# Antibody Fv substitutions against the PH domain of oxysterol-binding protein-related protein 6

This site on the PH domain of human oxysterol-binding protein-related protein 6 mixes lysines and arginines with exposed aromatic and aliphatic side chains and a few acids. A binder has to cover the nonpolar surface without stripping water from charged groups and leaving them unpaired. The structures here are computed, and every change in binding is a prediction rather than a measurement.

Target sequence: PDKHEGFMLKKRKWPLKGWHKRFFVLDNGMLKYSKAPLDIQKGKVHGSIDVGLSVMSIKKKARRIDLDTEEHIYHLKVKSQDWFDAWVSKLRHHRL

Starting Fv: VH: QVQLVQSGAEVKKPGASVKVSCKASGYISTYYPIHWVRQAPGQGLEWVGWIELHRGYKFYAQKFRGRVTMTRDTSISTAYMELSRLRSDDTAVYYCAREDDYIDDEAFAYWGRGTLVTVSS VL: QAVLTQPPSVSGAPGQRVTISCTGSSSNIEGLESVHWYQQLPGTAPKLLIYGDSSRPSGVPDRFSGSKSGTSASLAITGLQAEDEADYYCQSWDFDLGVDVFGGGTQLTVL

This is the structural model for those sequences.
Amino acid sequence: PDKHEGFMLKKRKWPLKGWHKRFFVLDNGMLKYSKAPLDIQKGKVHGSIDVGLSVMSIKKKARRIDLDTEEHIYHLKVKSQDWFDAWVSKLRHHRL
Amino acid sequence: QVQLVQSGAEVKKPGASVKVSCKASGYISTYYPIHWVRQAPGQGLEWVGWIELHRGYKFYAQKFRGRVTMTRDTSISTAYMELSRLRSDDTAVYYCAREDDYIDDEAFAYWGRGTLVTVSS
Amino acid sequence: QAVLTQPPSVSGAPGQRVTISCTGSSSNIEGLESVHWYQQLPGTAPKLLIYGDSSRPSGVPDRFSGSKSGTSASLAITGLQAEDEADYYCQSWDFDLGVDVFGGGTQLTVL
């Protein structure tokens, strides 16, 4: 029951540049995301990341989290330090 | 549709405190930060800080740390901004603002009408 | 120090094109942080006009457009109308300061 949810910025896939806002739900080792919370509540999932099977890298000054899967590297950013620390803590917990 | 309803105008003396409210309507509004932005007469927009309603995370612009306190009441989807030790240059319209559910950037899509706080002796 | 600089005023005649510049730095606009634009009609709250450098929210006419290059962003208004007379603000997040910053505002006068 260590669910954690909230918005993060996710880097756009090449060739697009910049970041876009996505709503993330972390539950049972899986990080799912959508455009808005209602989408996830209705089962509309834009993507899903197995946190336990990814390599996680943290860039504290930039408040960035990278989740490297075999297929893709997900670049995540959180502007707030407190919110960033919460995400890092929860992601680490779900990787154990 | 999202609406931000703010409390009414306030007149205060220097040294007093003021607490402005911002009630958000909409189902899932507690996940979005409520930002506070002020505008002194004839001046531009100045960001004060934000509070996230769901867990109460908050962040204040450096200029206001020590004088501003942001709180929330999730049961009524309301954010509060309290500014203490008021000075005459705190006279401003105080706006609350929020991001849109489906715009995939952190722009302020919704704004309250503003609360005029006048600080005069 | 990461202040977004806008001209204090611009003017144009009905039907003309005007542009409003917003100049920042490597810690905001040049650093791939999005630029947003707000229109503030007299006596009203700001209204989102452009987000994510160039995107228009629903209800904003296509005669409003945004662009970004280097340390500067630009809001262009074509087919200028009397109702466009307002104050315009750019906004970006500043990575180094960790805060949202607004430009000083530009007063647009329609002649």
């Amino acid at each position: 029951p260590d669910k954690h949810e909230g918005f993060m910025l996710k880097k756009r896939k090449w060739p697009l540049k910049g970041w876009h806002k996505r709503f993330f739900v972390l539950d049972n080792g899986m990080l799912k995301y959508s455009k808005a919370p209602l989408d996830i509540q209705k089962g509309k999932v834009h993507g899903s990341i197995d946190v336990g099977l990814s390599v996680m890298s943290i860039k504290k000054k930039a408040r960035r989290i990278d989740l490297d899967t075999e297929e893709h590297i997900y670049h995540l950013k959180v502007k707030s330090q407190d919110w960033f620390d919460a995400w890092v803590s929860k992601l680490r917990h779900h990787r154990l | 549709q999202v609406q931000l309803v703010q409390s009414g105008a306030e007149v205060k003396k220097p040294g007093a405190s003021v607490k402005v409210s911002c009630k958000a309507s909409g189902y899932i509004s507690t996940y979005y930060p409520i930002h506070w932005v002020r505008q002194a007469p004839g001046q531009g927009l100045e960001w004060v800080g934000w509070i996230e309603l769901h867990r109460g995370y908050k962040f204040y612009a450096q200029k206001f740390r020590g004088r501003v306190t942001m709180t929330r009441d999730t049961s009524i989807s309301t954010a509060y901004m309290e500014l203490s030790r008021l000075r005459s240059d705190d006279t401003a319209v105080y706006y609350c603002a929020r991001e849109d559910d489906y715009i995939d950037d952190e722009a302020f899509a919704y704004w309250g009408r503003g609360t005029l706080v006048t600080v005069s002796s | 120090q990461a202040v977004l600089t806008q001209p204090p005023s611009v003017s144009g005649a009905p039907g003309q094109r005007v542009t409003i510049s917003c100049t920042g730095s490597s810690s905001n606009i040049e650093g791939l942080e999005s630029v947003h634009w707000y229109q503030q009609l007299p006596g009203t709250a700001p209204k989102l006009l452009i987000y994510g450098d160039s995107s228009r929210p629903s209800g904003v006419p296509d005669r409003f457009s945004g662009s970004k290059s280097g340390t500067s962003a630009s809001l262009a208004i074509t087919g200028l109308q009397a109702e466009d007379e307002a104050d315009y603000y750019c906004q970006s997040w500043d990575f180094d300061l960790g805060v949202d910053v607004f430009g000083g505002g530009t007063q647009l006068t329609v002649l």

Residues are numbered sequentially along each chain, not by an antibody scheme. Each design is compared with the parent sequence, meaning the best one up to that point.

## Heavy-chain D101→E and light-chain F95→H

Heavy-chain D101→E in CDR-H3, together with light-chain F95→H in CDR-L3, is expected to make little difference, so the parent sequence stays. The aspartate only grazes target K35 and A36, whereas the longer glutamate rests against A36. The phenylalanine lies against target K61 and A62 and makes a backbone hydrogen bond to R63, while histidine just brushes R63. Gains and losses may cancel.

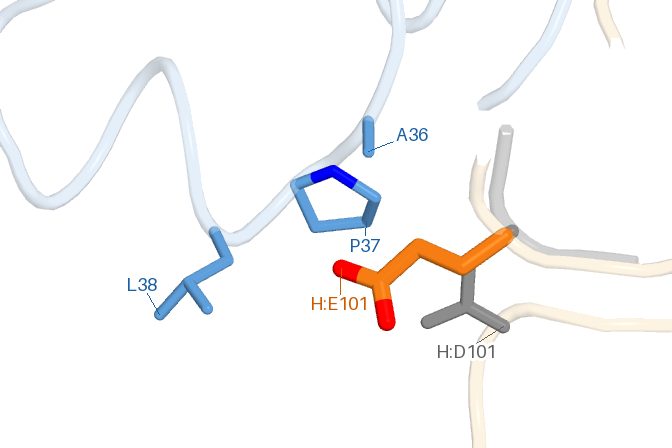
Heavy-chain D101→E, with the old side chain in gray, the new one in orange, and target A36, P37 and L38 in blue. Dashes in these pictures mark polar contacts in a single prediction; some don't hold up in repeat predictions, and the text doesn't count them.

## Heavy-chain Y32→F

In CDR-H1, heavy-chain Y32→F is expected to hurt and is not kept. The tyrosine sits against target F7. Phenylalanine preserves the ring and removes only the hydroxyl, but this variant cannot be placed reliably on the target, so the contacts offer no explanation.

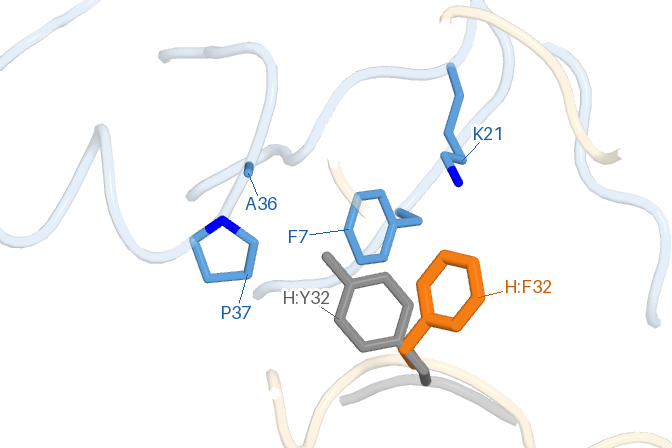
Heavy-chain Y32→F with target F7, K21, A36 and P37.

## Heavy-chain I28→F

Heavy-chain I28→F in CDR-H1 is expected to help, and it enters the parent sequence. Isoleucine makes no lasting contact, while phenylalanine lies against target P37 and L38. These helical residues offer a nonpolar patch, and the larger ring probably covers surface that isoleucine cannot reach.

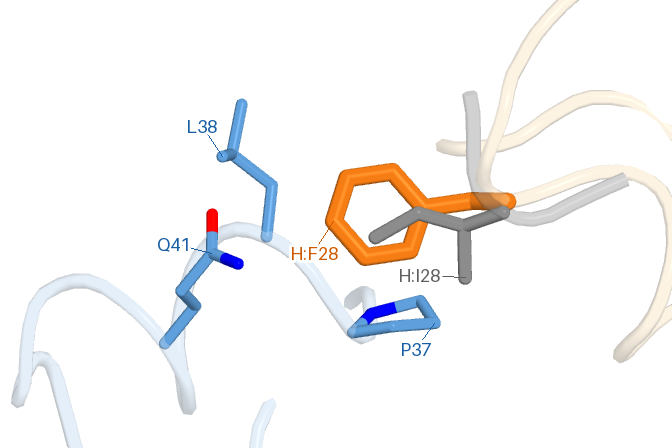
Heavy-chain I28→F beside target P37, L38 and Q41.

## Heavy-chain F28→T and E106→F

Combining heavy-chain F28→T in CDR-H1 with E106→F in CDR-H3 is expected to hurt, and both are dropped. The small, polar threonine gives up target P37 and L38. Heavy-chain E106 touches target L9 and K79 and forms a salt bridge with the lysine. Phenylalanine keeps both neighbours and adds target F7 and K21, but it cannot pair with a charge. The lost nonpolar cover, the lost salt bridge or both could be responsible.

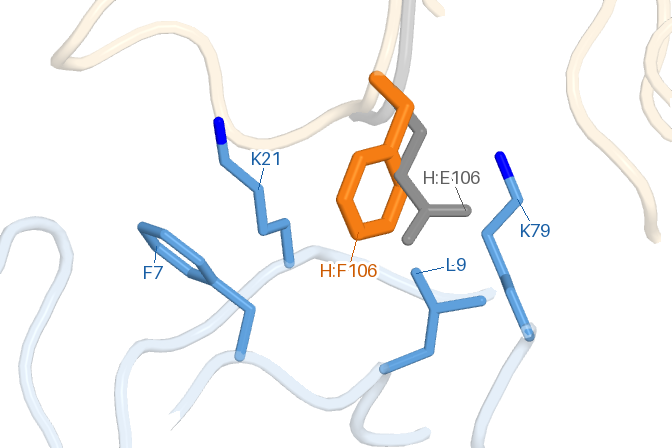
Heavy-chain E106→F among target F7, L9, K21 and K79.

## Light-chain W93→S

The CDR-L3 substitution light-chain W93→S is expected to help and is carried forward. Tryptophan leans on target K79, whereas serine has no persistent partner. Nearby, light-chain F95 gains contact with target K77 and V78, although heavy-chain E106 loses its packing and salt bridge with target K79. Removing the bulky indole may let the loop settle better against the target strand.

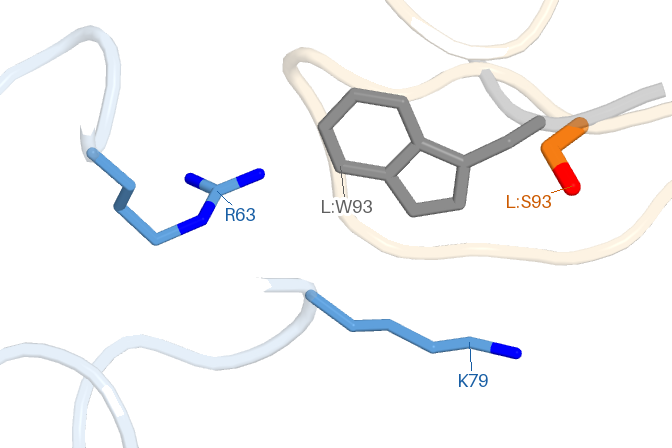
Light-chain W93→S with target R63 and K79.

## Heavy-chain Y57→R

Heavy-chain Y57→R in CDR-H2 is expected to hurt badly, leaving the parent sequence unchanged. Tyrosine lies against target D82 and W83 on a helix. Arginine could in principle pair with that aspartate, but the variant yields no dependable pose. A flexible, charged side chain is plausibly a poor substitute for a flat ring here.

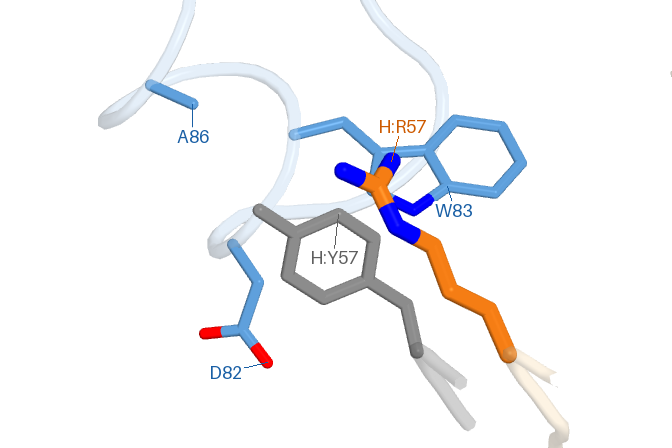
Heavy-chain Y57→R near target D82, W83 and A86.

## Heavy-chain I103→L and E106→F

Two CDR-H3 substitutions, heavy-chain I103→L and E106→F, are together expected to hurt and are set aside. Isoleucine and leucine both merely skim target K21. At heavy-chain position 106, phenylalanine retains the contact with target L9 and adds K21, while elsewhere heavy-chain Y27 gains a hydrogen bond to target Q41. Both designs containing E106→F fare worse, which suggests that this basic region prefers an acid, though neither isolates the substitution.

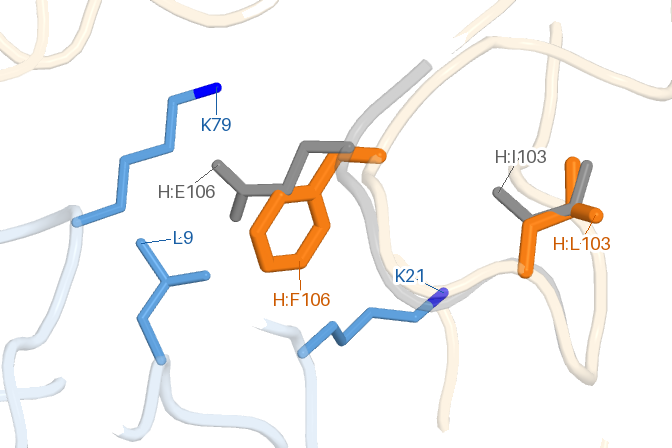
Heavy-chain E106→F and I103→L with target L9, K21 and K79.

## Heavy-chain Y57→V

Heavy-chain Y57→V is expected to hurt severely, so the CDR-H2 tyrosine stays. Valine still touches target W83 but no longer reaches D82. Heavy-chain R55 also comes against W83, and target K79 swaps its salt bridge from light-chain D100 to heavy-chain E106. Taken with the arginine result, this suggests that the position needs a broad aromatic face, and that neither length nor hydrophobicity alone is enough.

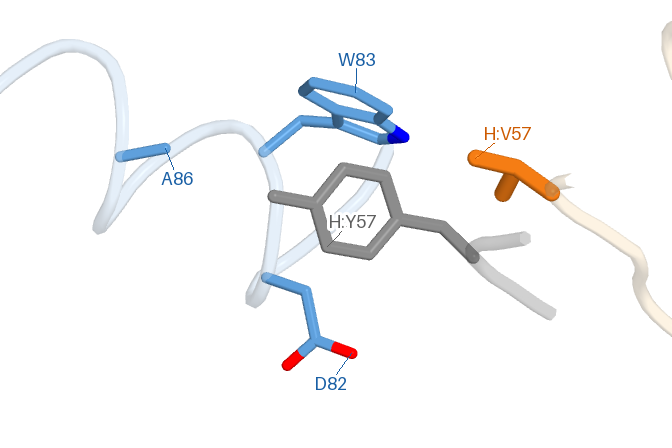
Heavy-chain Y57→V near target D82, W83 and A86.

## Heavy-chain Y32→K and Y102→F

Pairing heavy-chain Y32→K in CDR-H1 with Y102→F in CDR-H3 is expected to hurt greatly, and neither is retained. In the parent sequence, heavy-chain Y32 meets target F7, while heavy-chain Y102 lies along target K35, A36 and D39 and hydrogen-bonds to D39. The substitutions remove the ring from one tyrosine and the hydroxyl from the other. Either loss could matter, and there is no trustworthy pose to show their effects.

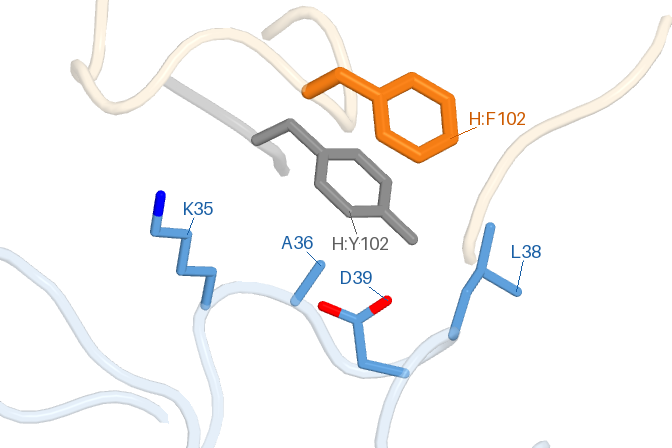
Heavy-chain Y102→F with target K35, A36, L38 and D39.

## Heavy-chain Y27→K and light-chain D96→S

Heavy-chain Y27→K in CDR-H1 with light-chain D96→S in CDR-L3 is expected to help, and both join the parent sequence. The tyrosine's contact with target L38 gives way to a hydrogen bond from lysine to target Q41, whose amide can accept one. Aspartate and serine alike only brush target R63. The hydrogen bond is the visible gain, but the benefit belongs to the pair.

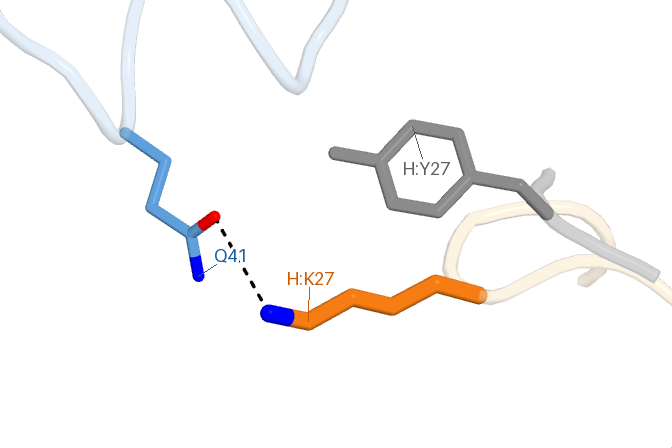
Heavy-chain Y27→K beside target Q41, with the old binder overlaid on the new pose.

## Heavy-chain D101→I

In CDR-H3, heavy-chain D101→I is expected to hurt substantially and is discarded. Both side chains graze target K35 and A36, and isoleucine also skims P37. The larger changes occur elsewhere: heavy-chain Y102 loses its contact with target K35 and its hydrogen bond to D39, heavy-chain D104 picks up target K35, and heavy-chain K27 lets go of target Q41. The aspartate may support the loop's shape, which would fit the apparent tolerance of glutamate here.

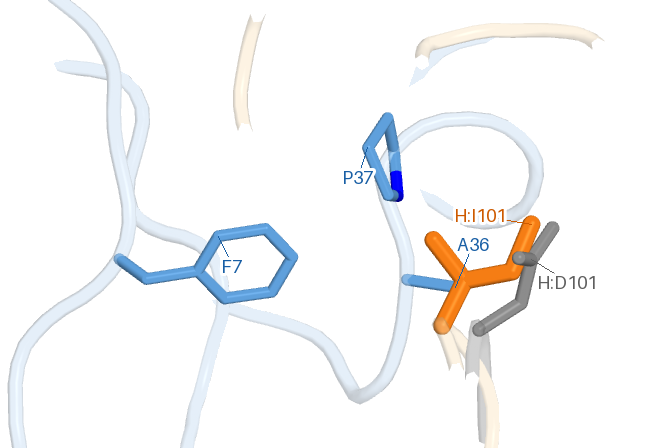
Heavy-chain D101→I with target F7, A36 and P37.

## Light-chain D100→R

Light-chain D100→R, a charge reversal in CDR-L3, is expected to hurt badly and is not adopted. The aspartate forms a salt bridge with target K79. No reliable pose emerges for the variant, but replacing a lysine's acidic partner with another positive charge probably turns attraction into repulsion.

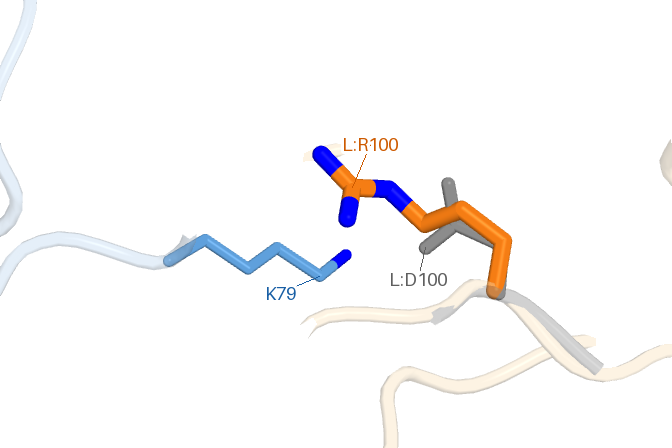
Light-chain D100→R near target K79, with the variant overlaid on the earlier design's pose.

## Heavy-chain R55→G

Heavy-chain R55→G in CDR-H2 is expected to hurt, so arginine remains. It hydrogen-bonds to the backbone of target K3 and rests against H4, while glycine holds on to neither. Losing that reach is the likely cost, and glycine may also loosen the loop.

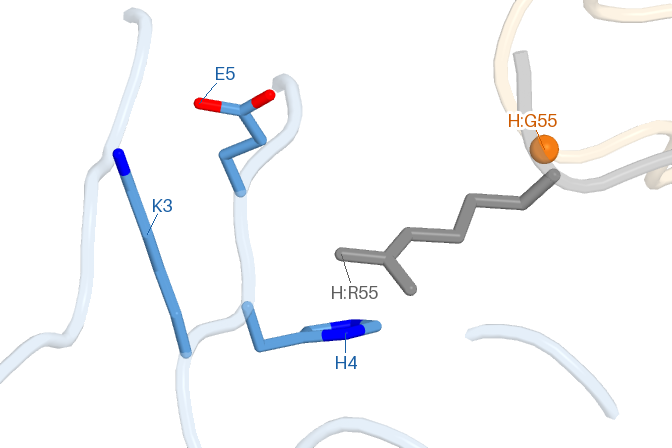
Heavy-chain R55→G with target K3, H4 and E5.

## Light-chain D100→Q

Light-chain D100→Q is expected to hurt severely, and the parent sequence stands. The salt bridge to target K79 dwindles to a glancing contact. Light-chain F95 gains target L9, but heavy-chain E106 loses it, and the hydrogen bonds from heavy-chain K27 to target Q41 and from heavy-chain D100 to target K21 disappear. Since neutral and positive replacements both fare much worse, the negative charge itself appears important.

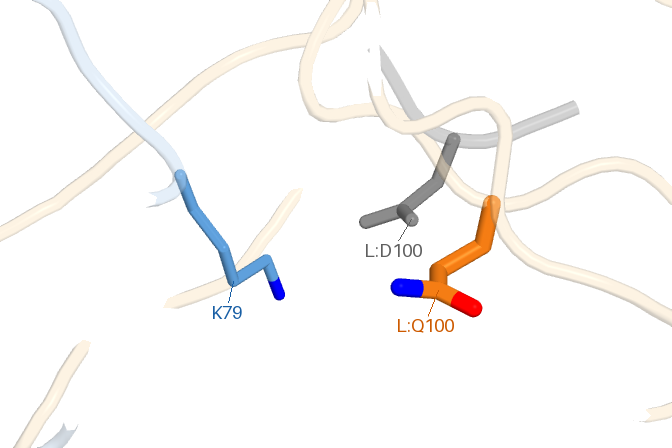
Light-chain D100→Q beside target K79.

## Light-chain E30→W

In CDR-L1, light-chain E30→W is expected to leave binding about the same and is not carried forward. Neither side chain engages the target consistently, which probably explains why so large a chemical change matters so little.

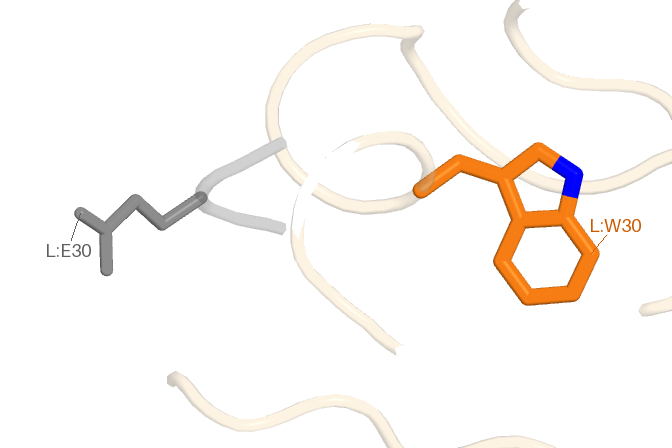
Light-chain E30→W, with the old binder overlaid on the new pose and no target residue close enough to draw.

## Heavy-chain Y32→F and light-chain S96→D

Heavy-chain Y32→F with the reversion light-chain S96→D is expected to hurt, and neither is kept. The tyrosine contacts target F7 and P37, while phenylalanine contacts F7 and K21. Along the same CDR-H1 loop, heavy-chain F28 loses target P37 and L38, and heavy-chain K27 loses its hydrogen bond to target Q41. Light-chain position 96 stays at the fringe of target R63. A shift in CDR-H1 is a plausible cause, though it cannot be assigned to one substitution.

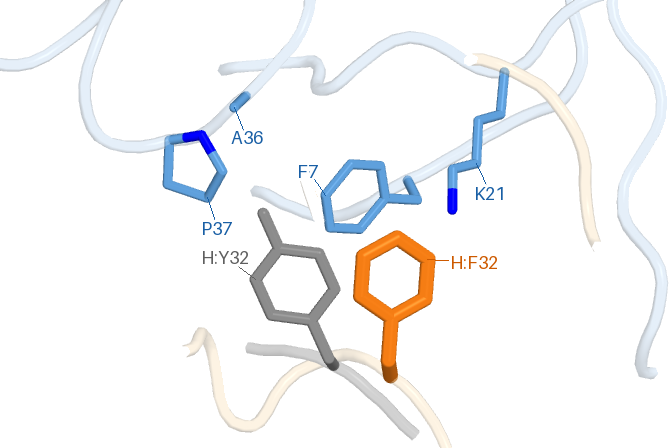
Heavy-chain Y32→F among target F7, K21, A36 and P37.

## Heavy-chain K27→Y and Y32→F

Together, heavy-chain K27→Y and Y32→F are expected to hurt, so the parent sequence is unchanged. Position 27 trades its hydrogen bond to target Q41 for contact with L38, and the ring at position 32 again keeps target F7 while exchanging P37 for K21. Heavy-chain F28 comes away from target P37, L38 and Q41. New contacts from heavy-chain S29, Y31 and I103 to target P37, F7 and K21, respectively, apparently do not compensate.

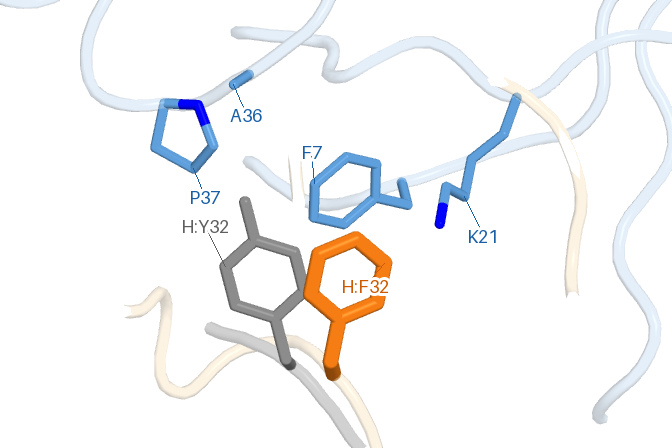
Heavy-chain Y32→F near target F7, K21, A36 and P37.

## Heavy-chain T30→I and Y32→F

Heavy-chain T30→I and Y32→F, both in CDR-H1, are together expected to help and enter the parent sequence. Neither threonine nor isoleucine makes a stable contact, and phenylalanine keeps target F7 while giving up P37, so the contacts do not explain the gain. Unlike in the previous two designs, heavy-chain F28 stays on target P37 and L38. Isoleucine might favor a loop shape that accommodates the change at position 32, but it is never tested alone.

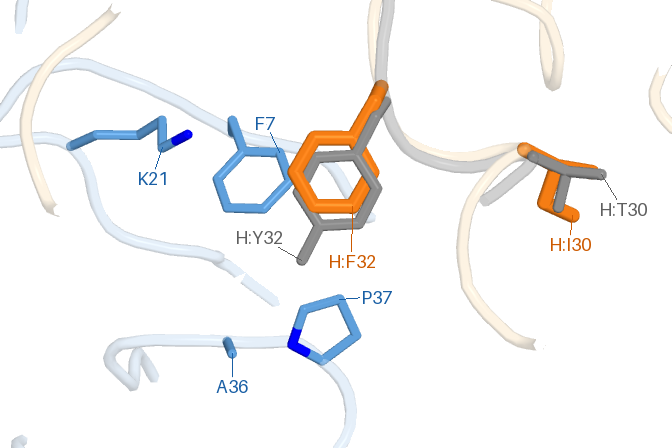
Heavy-chain Y32→F and T30→I with target F7, K21, A36 and P37.

## The combined substitutions

The best design carries heavy-chain Y27→K, I28→F, T30→I and Y32→F with light-chain W93→S and D96→S. Together they are expected to help greatly relative to the start, and the interface is modelled with confidence.

Final Fv: VH: QVQLVQSGAEVKKPGASVKVSCKASGKFSIYFPIHWVRQAPGQGLEWVGWIELHRGYKFYAQKFRGRVTMTRDTSISTAYMELSRLRSDDTAVYYCAREDDYIDDEAFAYWGRGTLVTVSS VL: QAVLTQPPSVSGAPGQRVTISCTGSSSNIEGLESVHWYQQLPGTAPKLLIYGDSSRPSGVPDRFSGSKSGTSASLAITGLQAEDEADYYCQSSDFSLGVDVFGGGTQLTVL

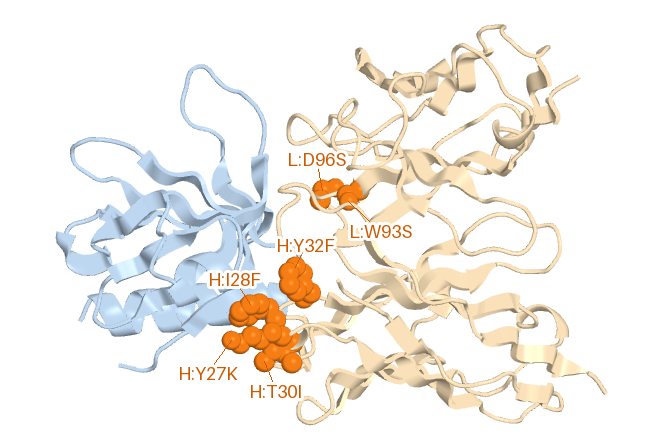
The whole final complex, with the target in pale blue, the binder in pale orange and side chains that differ from the start as orange spheres.

## What this target wants from a binder

The predictions favor acids facing the target's basic residues. Light-chain D100, which pairs with target K79 in intermediate designs, tolerates neither replacement tried, although that salt bridge is not among the final contacts. In the final model, heavy-chain E99 pairs with target K21 and K79, heavy-chain D104 with target R12 and R22, and heavy-chain E106 with target K79.

They also favor aromatic rings on the target's helices, most clearly heavy-chain F28 on target P37 and L38, and heavy-chain Y57 on target D82, W83 and A86. Heavy-chain Y31, F32, W50 and Y102 and light-chain F95 supply further packing, while the long polar side chains of heavy-chain K27 and R55 reach target Q41 and H4. At light-chain position 93, a small serine is preferred to tryptophan.

The changes to avoid, according to the predictions, are neutralizing or reversing light-chain D100, removing the ring of heavy-chain Y57, replacing heavy-chain D101 with a branched hydrophobic residue, and cutting heavy-chain R55 back to glycine. Phenylalanine at heavy-chain position 32 is favored only alongside I30 in these designs, so the two are best carried together.